Student: The target is peptide deformylase from the Patescibacteria group, possibly just one domain of it: MGSVIVQKEDKILRKTSKEVAISDIKKPKIKEILKKMKEALNAEEDGVAIAAPQIGENLRIFVISKKIFEIMDEEKIQNKTPKIENENILKDKKGKNIYKDMVFINPKILKTSKKQMLAEEGCLSVRWLYGKVKRAEKTLIKAYDENGKFFTFGGSGLLSQAFQHETDHLDGILFTDKAINLKEIIPERTSIARSSDNK

The starting design is a nanobody: DVQLVESGGGLVQPGGSLRLSCAASGFTSKDLSTGWFRQAPGKEREFIGAISLSGGTTYYEVSEKGRFTISRDNSKNTLYLQMNSLRPEDTAVYYCAALYPFQYFIYNMYWGQGTLVTVSS

Modelled complex:
Amino acid sequence: MGSVIVQKEDKILRKTSKEVAISDIKKPKIKEILKKMKEALNAEEDGVAIAAPQIGENLRIFVISKKIFEIMDEEKIQNKTPKIENENILKDKKGKNIYKDMVFINPKILKTSKKQMLAEEGCLSVRWLYGKVKRAEKTLIKAYDENGKFFTFGGSGLLSQAFQHETDHLDGILFTDKAINLKEIIPERTSIARSSDNK
Amino acid sequence: DVQLVESGGGLVQPGGSLRLSCAASGFTSKDLSTGWFRQAPGKEREFIGAISLSGGTTYYEVSEKGRFTISRDNSKNTLYLQMNSLRPEDTAVYYCAALYPFQYFIYNMYWGQGTLVTVSS
């Protein structure tokens, strides 16, 4: 099976990515790259974030899947903690958060908490290795969206981890550079695809 | 509310077999998978394996080398862990979990209470 996502041996994953000129954000080239990133991300069942170098583009762009926000929202309801408030999160007619994949162009982490967490990590470009990485529990990031609009976004937990992991990609850093206790977890299919089974 | 109830733990002799069950209910998301973890005395909780909601894919930590098999009965919404060739070092509390198998790892949303397995002569 051909993979759109480059793997750890590819030199592009080790380059420092270039910023996108703000005037170029809405141009067809950037729109096509964003489309490819979202398609590559959504083709992976376990995909929650992707950086442009992972699809062969040396640009400072990453995308966070709506899955991360949905999971965090569900976790907060279950734990009766306050919702994350952010002006970039839309609401439906009933006041429920509507999440979509979020685009971060020219992202830069502005602040990190002093408190860190030991986070489990893997990567779409480093299959099927997992390890533990120290990450700041909270981050504040700035970026431009796909419409060229500036924004900031505060994240904690899984989202803070994602911001740090994906920003590292833009600086040519893989999680394995920082990880301890690397282990391998390999998927197995329970059957070979049949006409009725895996559809 | 999500509920996970493990059963089937107990005392078993080395070389024996045991099947654990996990009754799962209250799931609101089709993307939520189920899996097994264990925690031996004095050790961190460790991942054993998981199965996708559809049952088409299983994930195992490589170190378990085929002694353990995860399966699911969708008609009963029940996850199983079949453990064979048990050893004293398999003694642990075994937990069923509902989780998202993410590129970063396994994001655990819900835990059962656990069931104790003791392997001793």

How does it sit on the target?

Tutor: The structures and outcomes here are all computed predictions, untested by experiment. Numbering runs sequentially along each chain, without an antibody scheme.

In the binder's CDR3 loop, Phe102, Gln103 and Tyr104 gather around target Val48, while Phe105 rests on target strands that include Tyr130 and Ile185. Binder Tyr100, Tyr107, Met109 and Tyr110 line the target helix running from Ile71 to Gln78. CDR2 and the adjoining framework form backbone hydrogen bonds along target Glu184 to Thr190.

Student: Is Y100H predicted to improve on the starting design?

Tutor: No, the two come out roughly equal. Binder Tyr100 lies against target Ile71 and hydrogen-bonds to Glu74, and histidine does both as well. A smaller polar ring appears adequate here. The starting design remains the current lead.

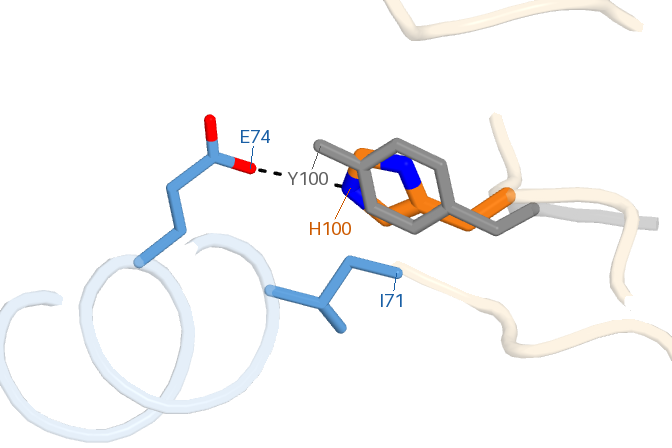
Y100H beside target Ile71 and Glu74, with the old side chain gray, the new one orange and target residues blue. Throughout, dashed lines are the polar contacts of just the one model drawn; the text counts only contacts that most of the models share.

Student: Could Y107H weaken the interaction?

Tutor: Unlikely; predicted binding stays similar, and the lead is unchanged. Binder Tyr107 touches target Ile71, Glu75 and Leu158 and hydrogen-bonds to Glu75. Histidine keeps only the packing and bond with Glu75, which suggests that the two hydrophobic contacts can be spared.

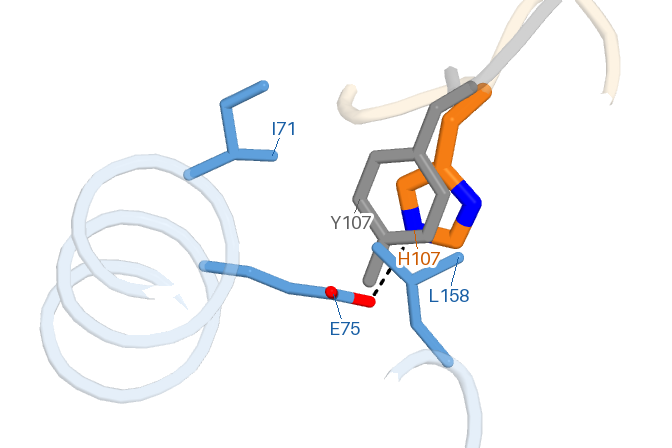
Y107H with target Ile71, Glu75 and Leu158.

Student: Is binding diminished in the Y104W mutant?

Tutor: No, it is predicted to be undiminished. Binder Tyr104 sits against target Val48, Ala162 and His165, hydrogen-bonds to Glu166, and pairs its backbone with Glu121 and Gly122. Tryptophan trades those bonds for one to the Gly122 backbone and spreads onto target Ala49, Ile68 and Leu158. Broader packing may offset the lost bonds, but with no net gain the swap is left behind.

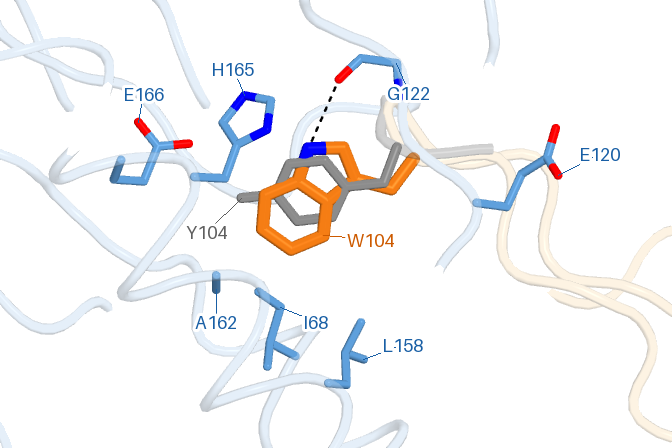
Y104W among target Ile68, Gly122, Leu158, Ala162, His165 and Glu166.

Student: Should G56T, in CDR2, be an improvement?

Tutor: No, it is predicted to be about level, so glycine stays. Both residues hydrogen-bond to target Thr190 through their backbone, and the added side chain finds no new partner.

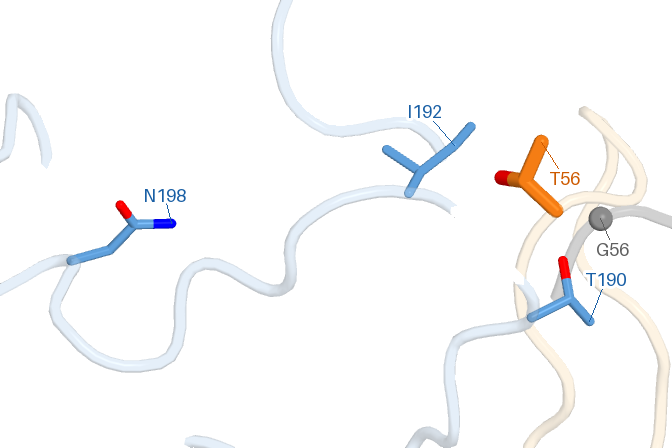
G56T near target Thr190 and Ile192.

Student: Could M109D loosen the hold on the target?

Tutor: Unlikely; modelled binding is much the same. Binder Met109 leans on target Glu74 and Glu75. Aspartate instead meets target Lys80, with a backbone hydrogen bond, while binder Tyr100 and Tyr107 lose their bonds to the glutamates. An acid plausibly prefers lysine as a neighbor, and that contact may balance the losses. The lead keeps methionine.

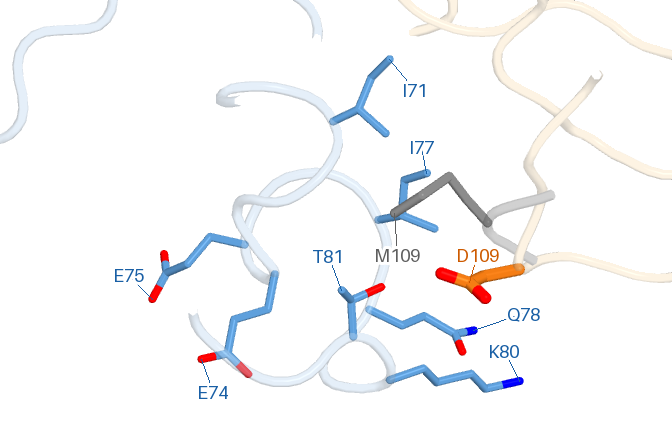
M109D with target Glu74, Glu75 and Lys80.

Student: Does F102L diminish binding?

Tutor: No; predicted binding is enhanced, and this mutant becomes the current lead. Leucine touches the same hydrophobic patch as phenylalanine: target Val48, Ile71 and Leu158. Elsewhere, binder Tyr104 gains contact with target Gln161, while binder Tyr60 and Gln103 give up some backbone bonding. Leucine may fit the patch more comfortably than a rigid ring, though the contacts alone don't explain the gain.

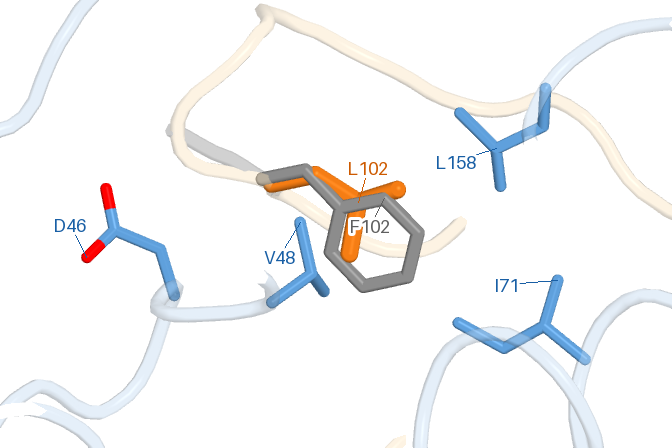
F102L beside target Val48, Ile71 and Leu158.

Student: Is Y104V expected to improve on that lead?

Tutor: No, it is predicted to be a large step backward. Valine only grazes target Glu120, Glu121 and Gly122, losing tyrosine's hydrogen bonds and its packing against Val48, Gln161, Ala162 and His165. Binder Gln103 and Phe105 also lose contacts. A short, branched side chain seems unable to fill this pocket.

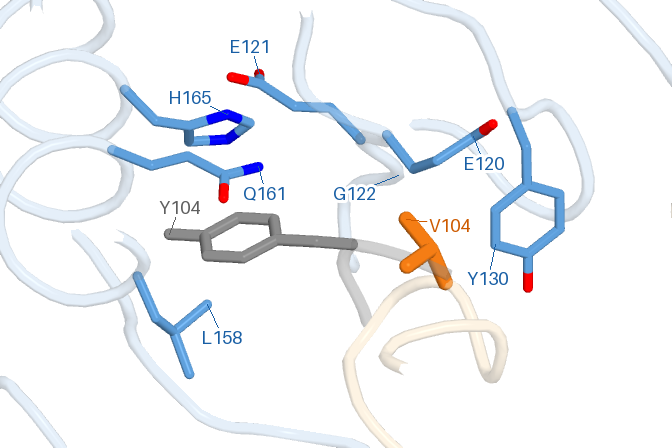
Y104V with target Glu120, Glu121, Gly122, Gln161 and His165.

Student: Could Y107F weaken the interaction?

Tutor: Yes, it is predicted to weaken it. Without the hydroxyl, the ring still touches target Ile71 and Glu75, but loses the Glu75 hydrogen bond and the Leu158 contact. Histidine keeps that bond and is tolerated, so a polar group probably suits this spot beside an acid. The bond may not be the whole story, since M109D loses it at no net cost.

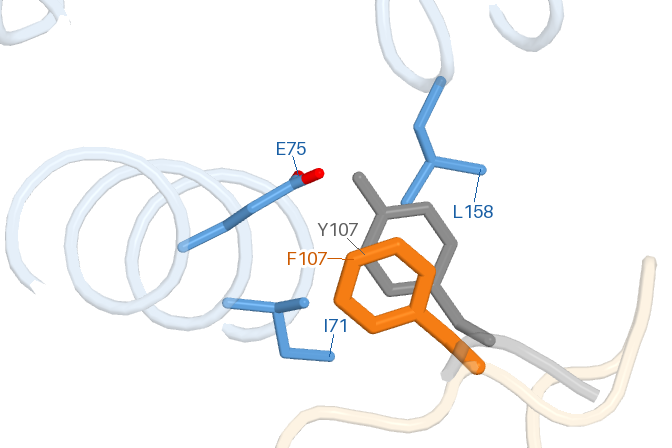
Y107F next to target Ile71, Glu75 and Leu158.

Student: Is binding diminished with F105R?

Tutor: Yes, greatly, in the prediction. Binder Phe105 lies across target Glu120, Tyr130, Lys183 and Ile185, whereas arginine retains only Glu120. Despite its charged residues, this surface seems to favor a hydrophobic ring, and an opposite charge near Glu120 does not compensate.

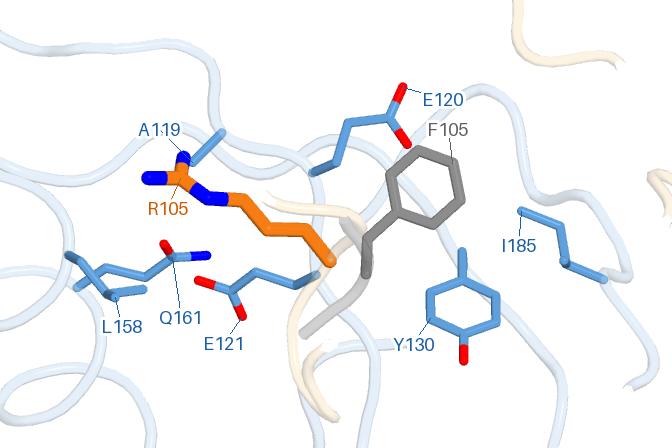
F105R with target Glu120, Tyr130 and Ile185.

Student: Does Y59H, in CDR2, come out ahead of the current lead?

Tutor: No, it is a predicted step backward. Either ring rests on target Pro187, although the mutant loses the contact between binder Phe105 and target Lys183. Tyrosine's larger face may stack better on proline, but the contacts leave the cause unclear.

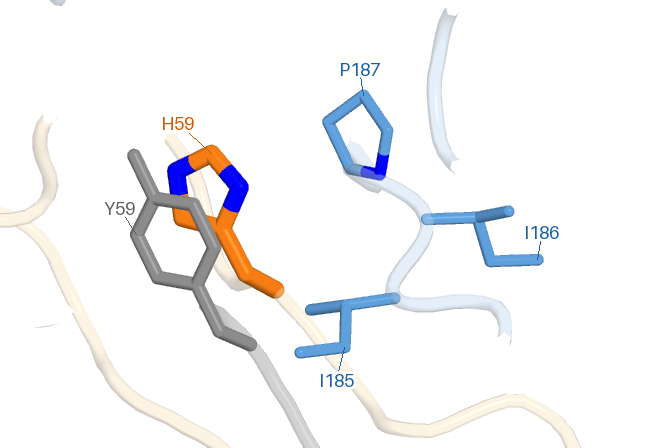
Y59H beside target Ile185, Ile186 and Pro187.

Student: Might Y104A weaken binding?

Tutor: Yes, weaker binding is expected. Alanine keeps a backbone bond with target Gly122 but loses the ring's packing and the bond to Glu166. Binder Leu102 and Phe105 shed contacts too. The penalty is smaller than valine's, perhaps because an unbranched residue lets the backbone stay paired with target Gly122.

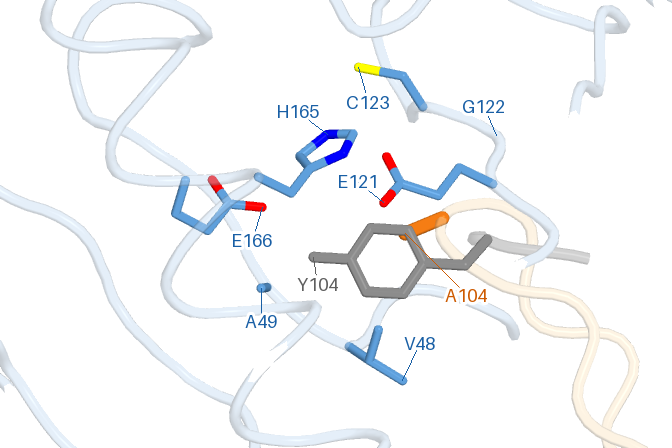
Y104A among target Val48, Gly122, His165 and Glu166.

Student: Is binding reduced in the Y104D mutant?

Tutor: Yes, it is predicted to fare far worse. Its placement on the target is too uncertain for the new contacts to be read. Aspartate lacks tyrosine's bulk and could bring negative charge near target Glu166, but that explanation is only an inference.

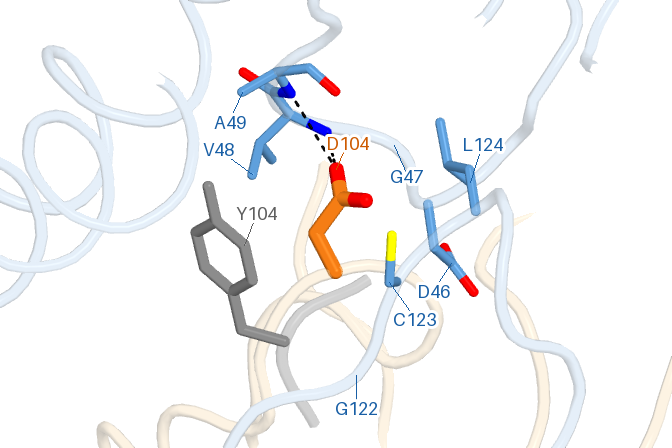
Y104D with target Val48, Ala49, Gly122 and Cys123.

Student: Is P101F predicted to be an improvement?

Tutor: Yes, and it becomes the current lead, retaining F102L. Binder Pro101 only brushes target Asp46, and phenylalanine adds similarly light contact with Trp128, Tyr130 and Ile185. Elsewhere, binder Tyr59 now meets target Trp128, and binder Ser54 and Thr57 gain backbone hydrogen bonds to target Glu45 and Thr190, respectively. The benefit may be indirect, through better seating of CDR2.

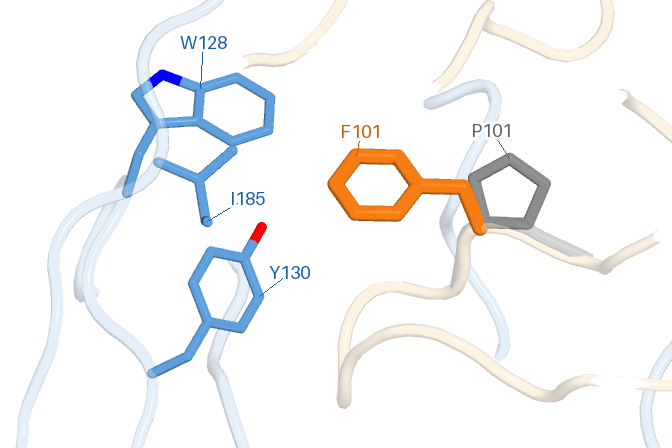
P101F near target Trp128, Tyr130 and Ile185.

Student: Could L102V weaken this lead's interaction?

Tutor: Yes, the prediction is weaker binding. Leucine spans target Val48, Ile71 and Leu158, while valine reaches only Val48 and is probably too short. The newly gained bonds from binder Ser54 and Thr57 also disappear, and additions elsewhere apparently fail to make up the difference.

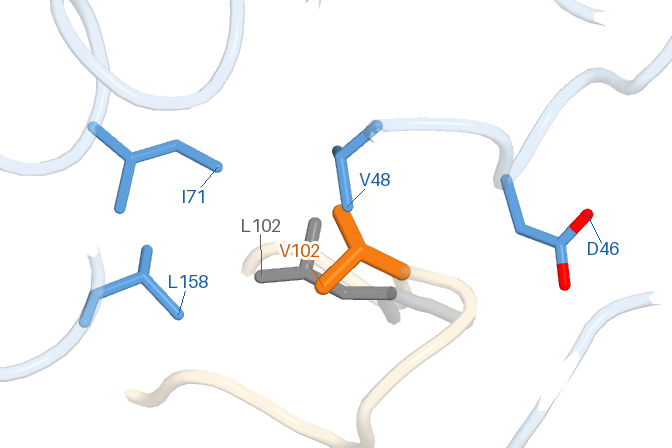
L102V with target Val48, Ile71 and Leu158.

Student: Is binding diminished by L102F, which restores the original residue?

Tutor: Yes, predicted binding drops. Phenylalanine keeps target Val48 and Ile71 but exchanges Leu158 for the charged Asp46 and Lys67. Leucine is thus favored with either proline or phenylalanine at binder position 101, which supports the idea that its shape suits the patch.

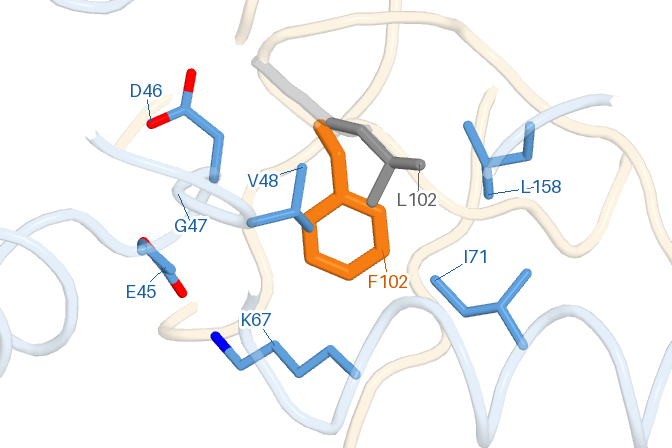
L102F among target Asp46, Val48, Lys67, Ile71 and Leu158.

Student: Would Y100L improve on the current lead?

Tutor: No, it is a large predicted setback. Leucine still touches target Ile71 but cannot make tyrosine's hydrogen bond to Glu74, and CDR2 loses contacts with target Glu45 and Thr190. Given that histidine is tolerated in the starting design, this position seems to prefer a polar ring.

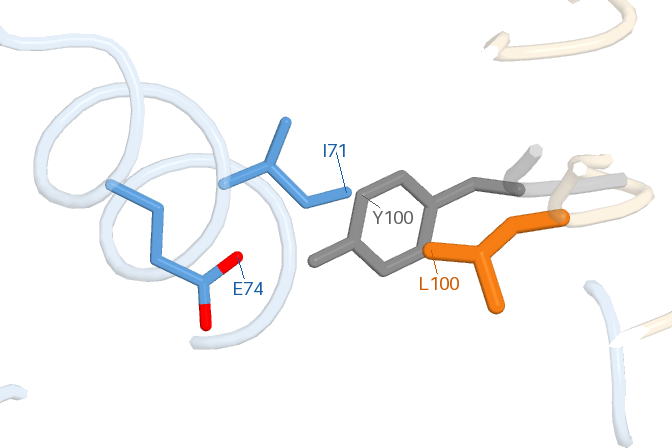
Y100L beside target Ile71 and Glu74.

Student: Which design ranks best overall?

Tutor: The P101F/F102L mutant, which ranks far above the start and has a confidently predicted interface: DVQLVESGGGLVQPGGSLRLSCAASGFTSKDLSTGWFRQAPGKEREFIGAISLSGGTTYYEVSEKGRFTISRDNSKNTLYLQMNSLRPEDTAVYYCAALYFLQYFIYNMYWGQGTLVTVSS

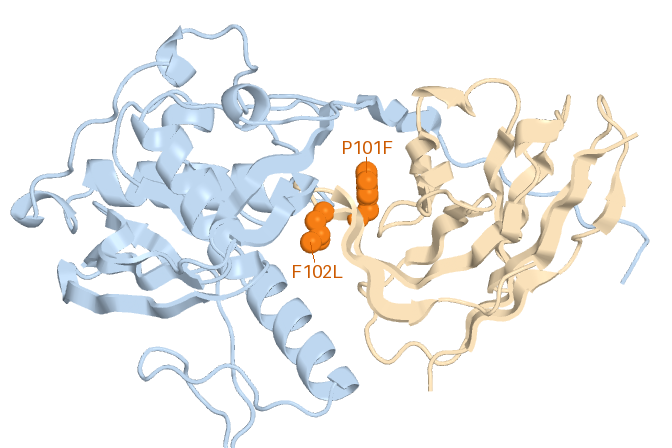
The whole P101F/F102L complex, with the target pale blue, the binder pale orange and the changed side chains as orange spheres.

Student: What does this target want from a binder?

Tutor: The predictions favor a CDR3 with leucine at 102, bridging target Val48, Ile71 and Leu158, and a large aromatic, tyrosine or tryptophan, at 104 beside target His165. They favor phenylalanine at 101, and again at 105 against target Tyr130 and Ile185. At binder positions 100 and 107, they prefer rings that can hydrogen-bond to target Glu74 and Glu75. Binder Gln103 and the backbone pairing along target Glu184 to Thr190 also make extensive contact, though no swap isolates their contribution. Binder positions 56 and 109 each tolerate the one substitution tried.

The predictions count most heavily against valine or aspartate at binder position 104, arginine at 105 and leucine at 100. They also disfavor alanine at 104, valine or phenylalanine at 102, phenylalanine at 107, and histidine in place of the tyrosine at 59.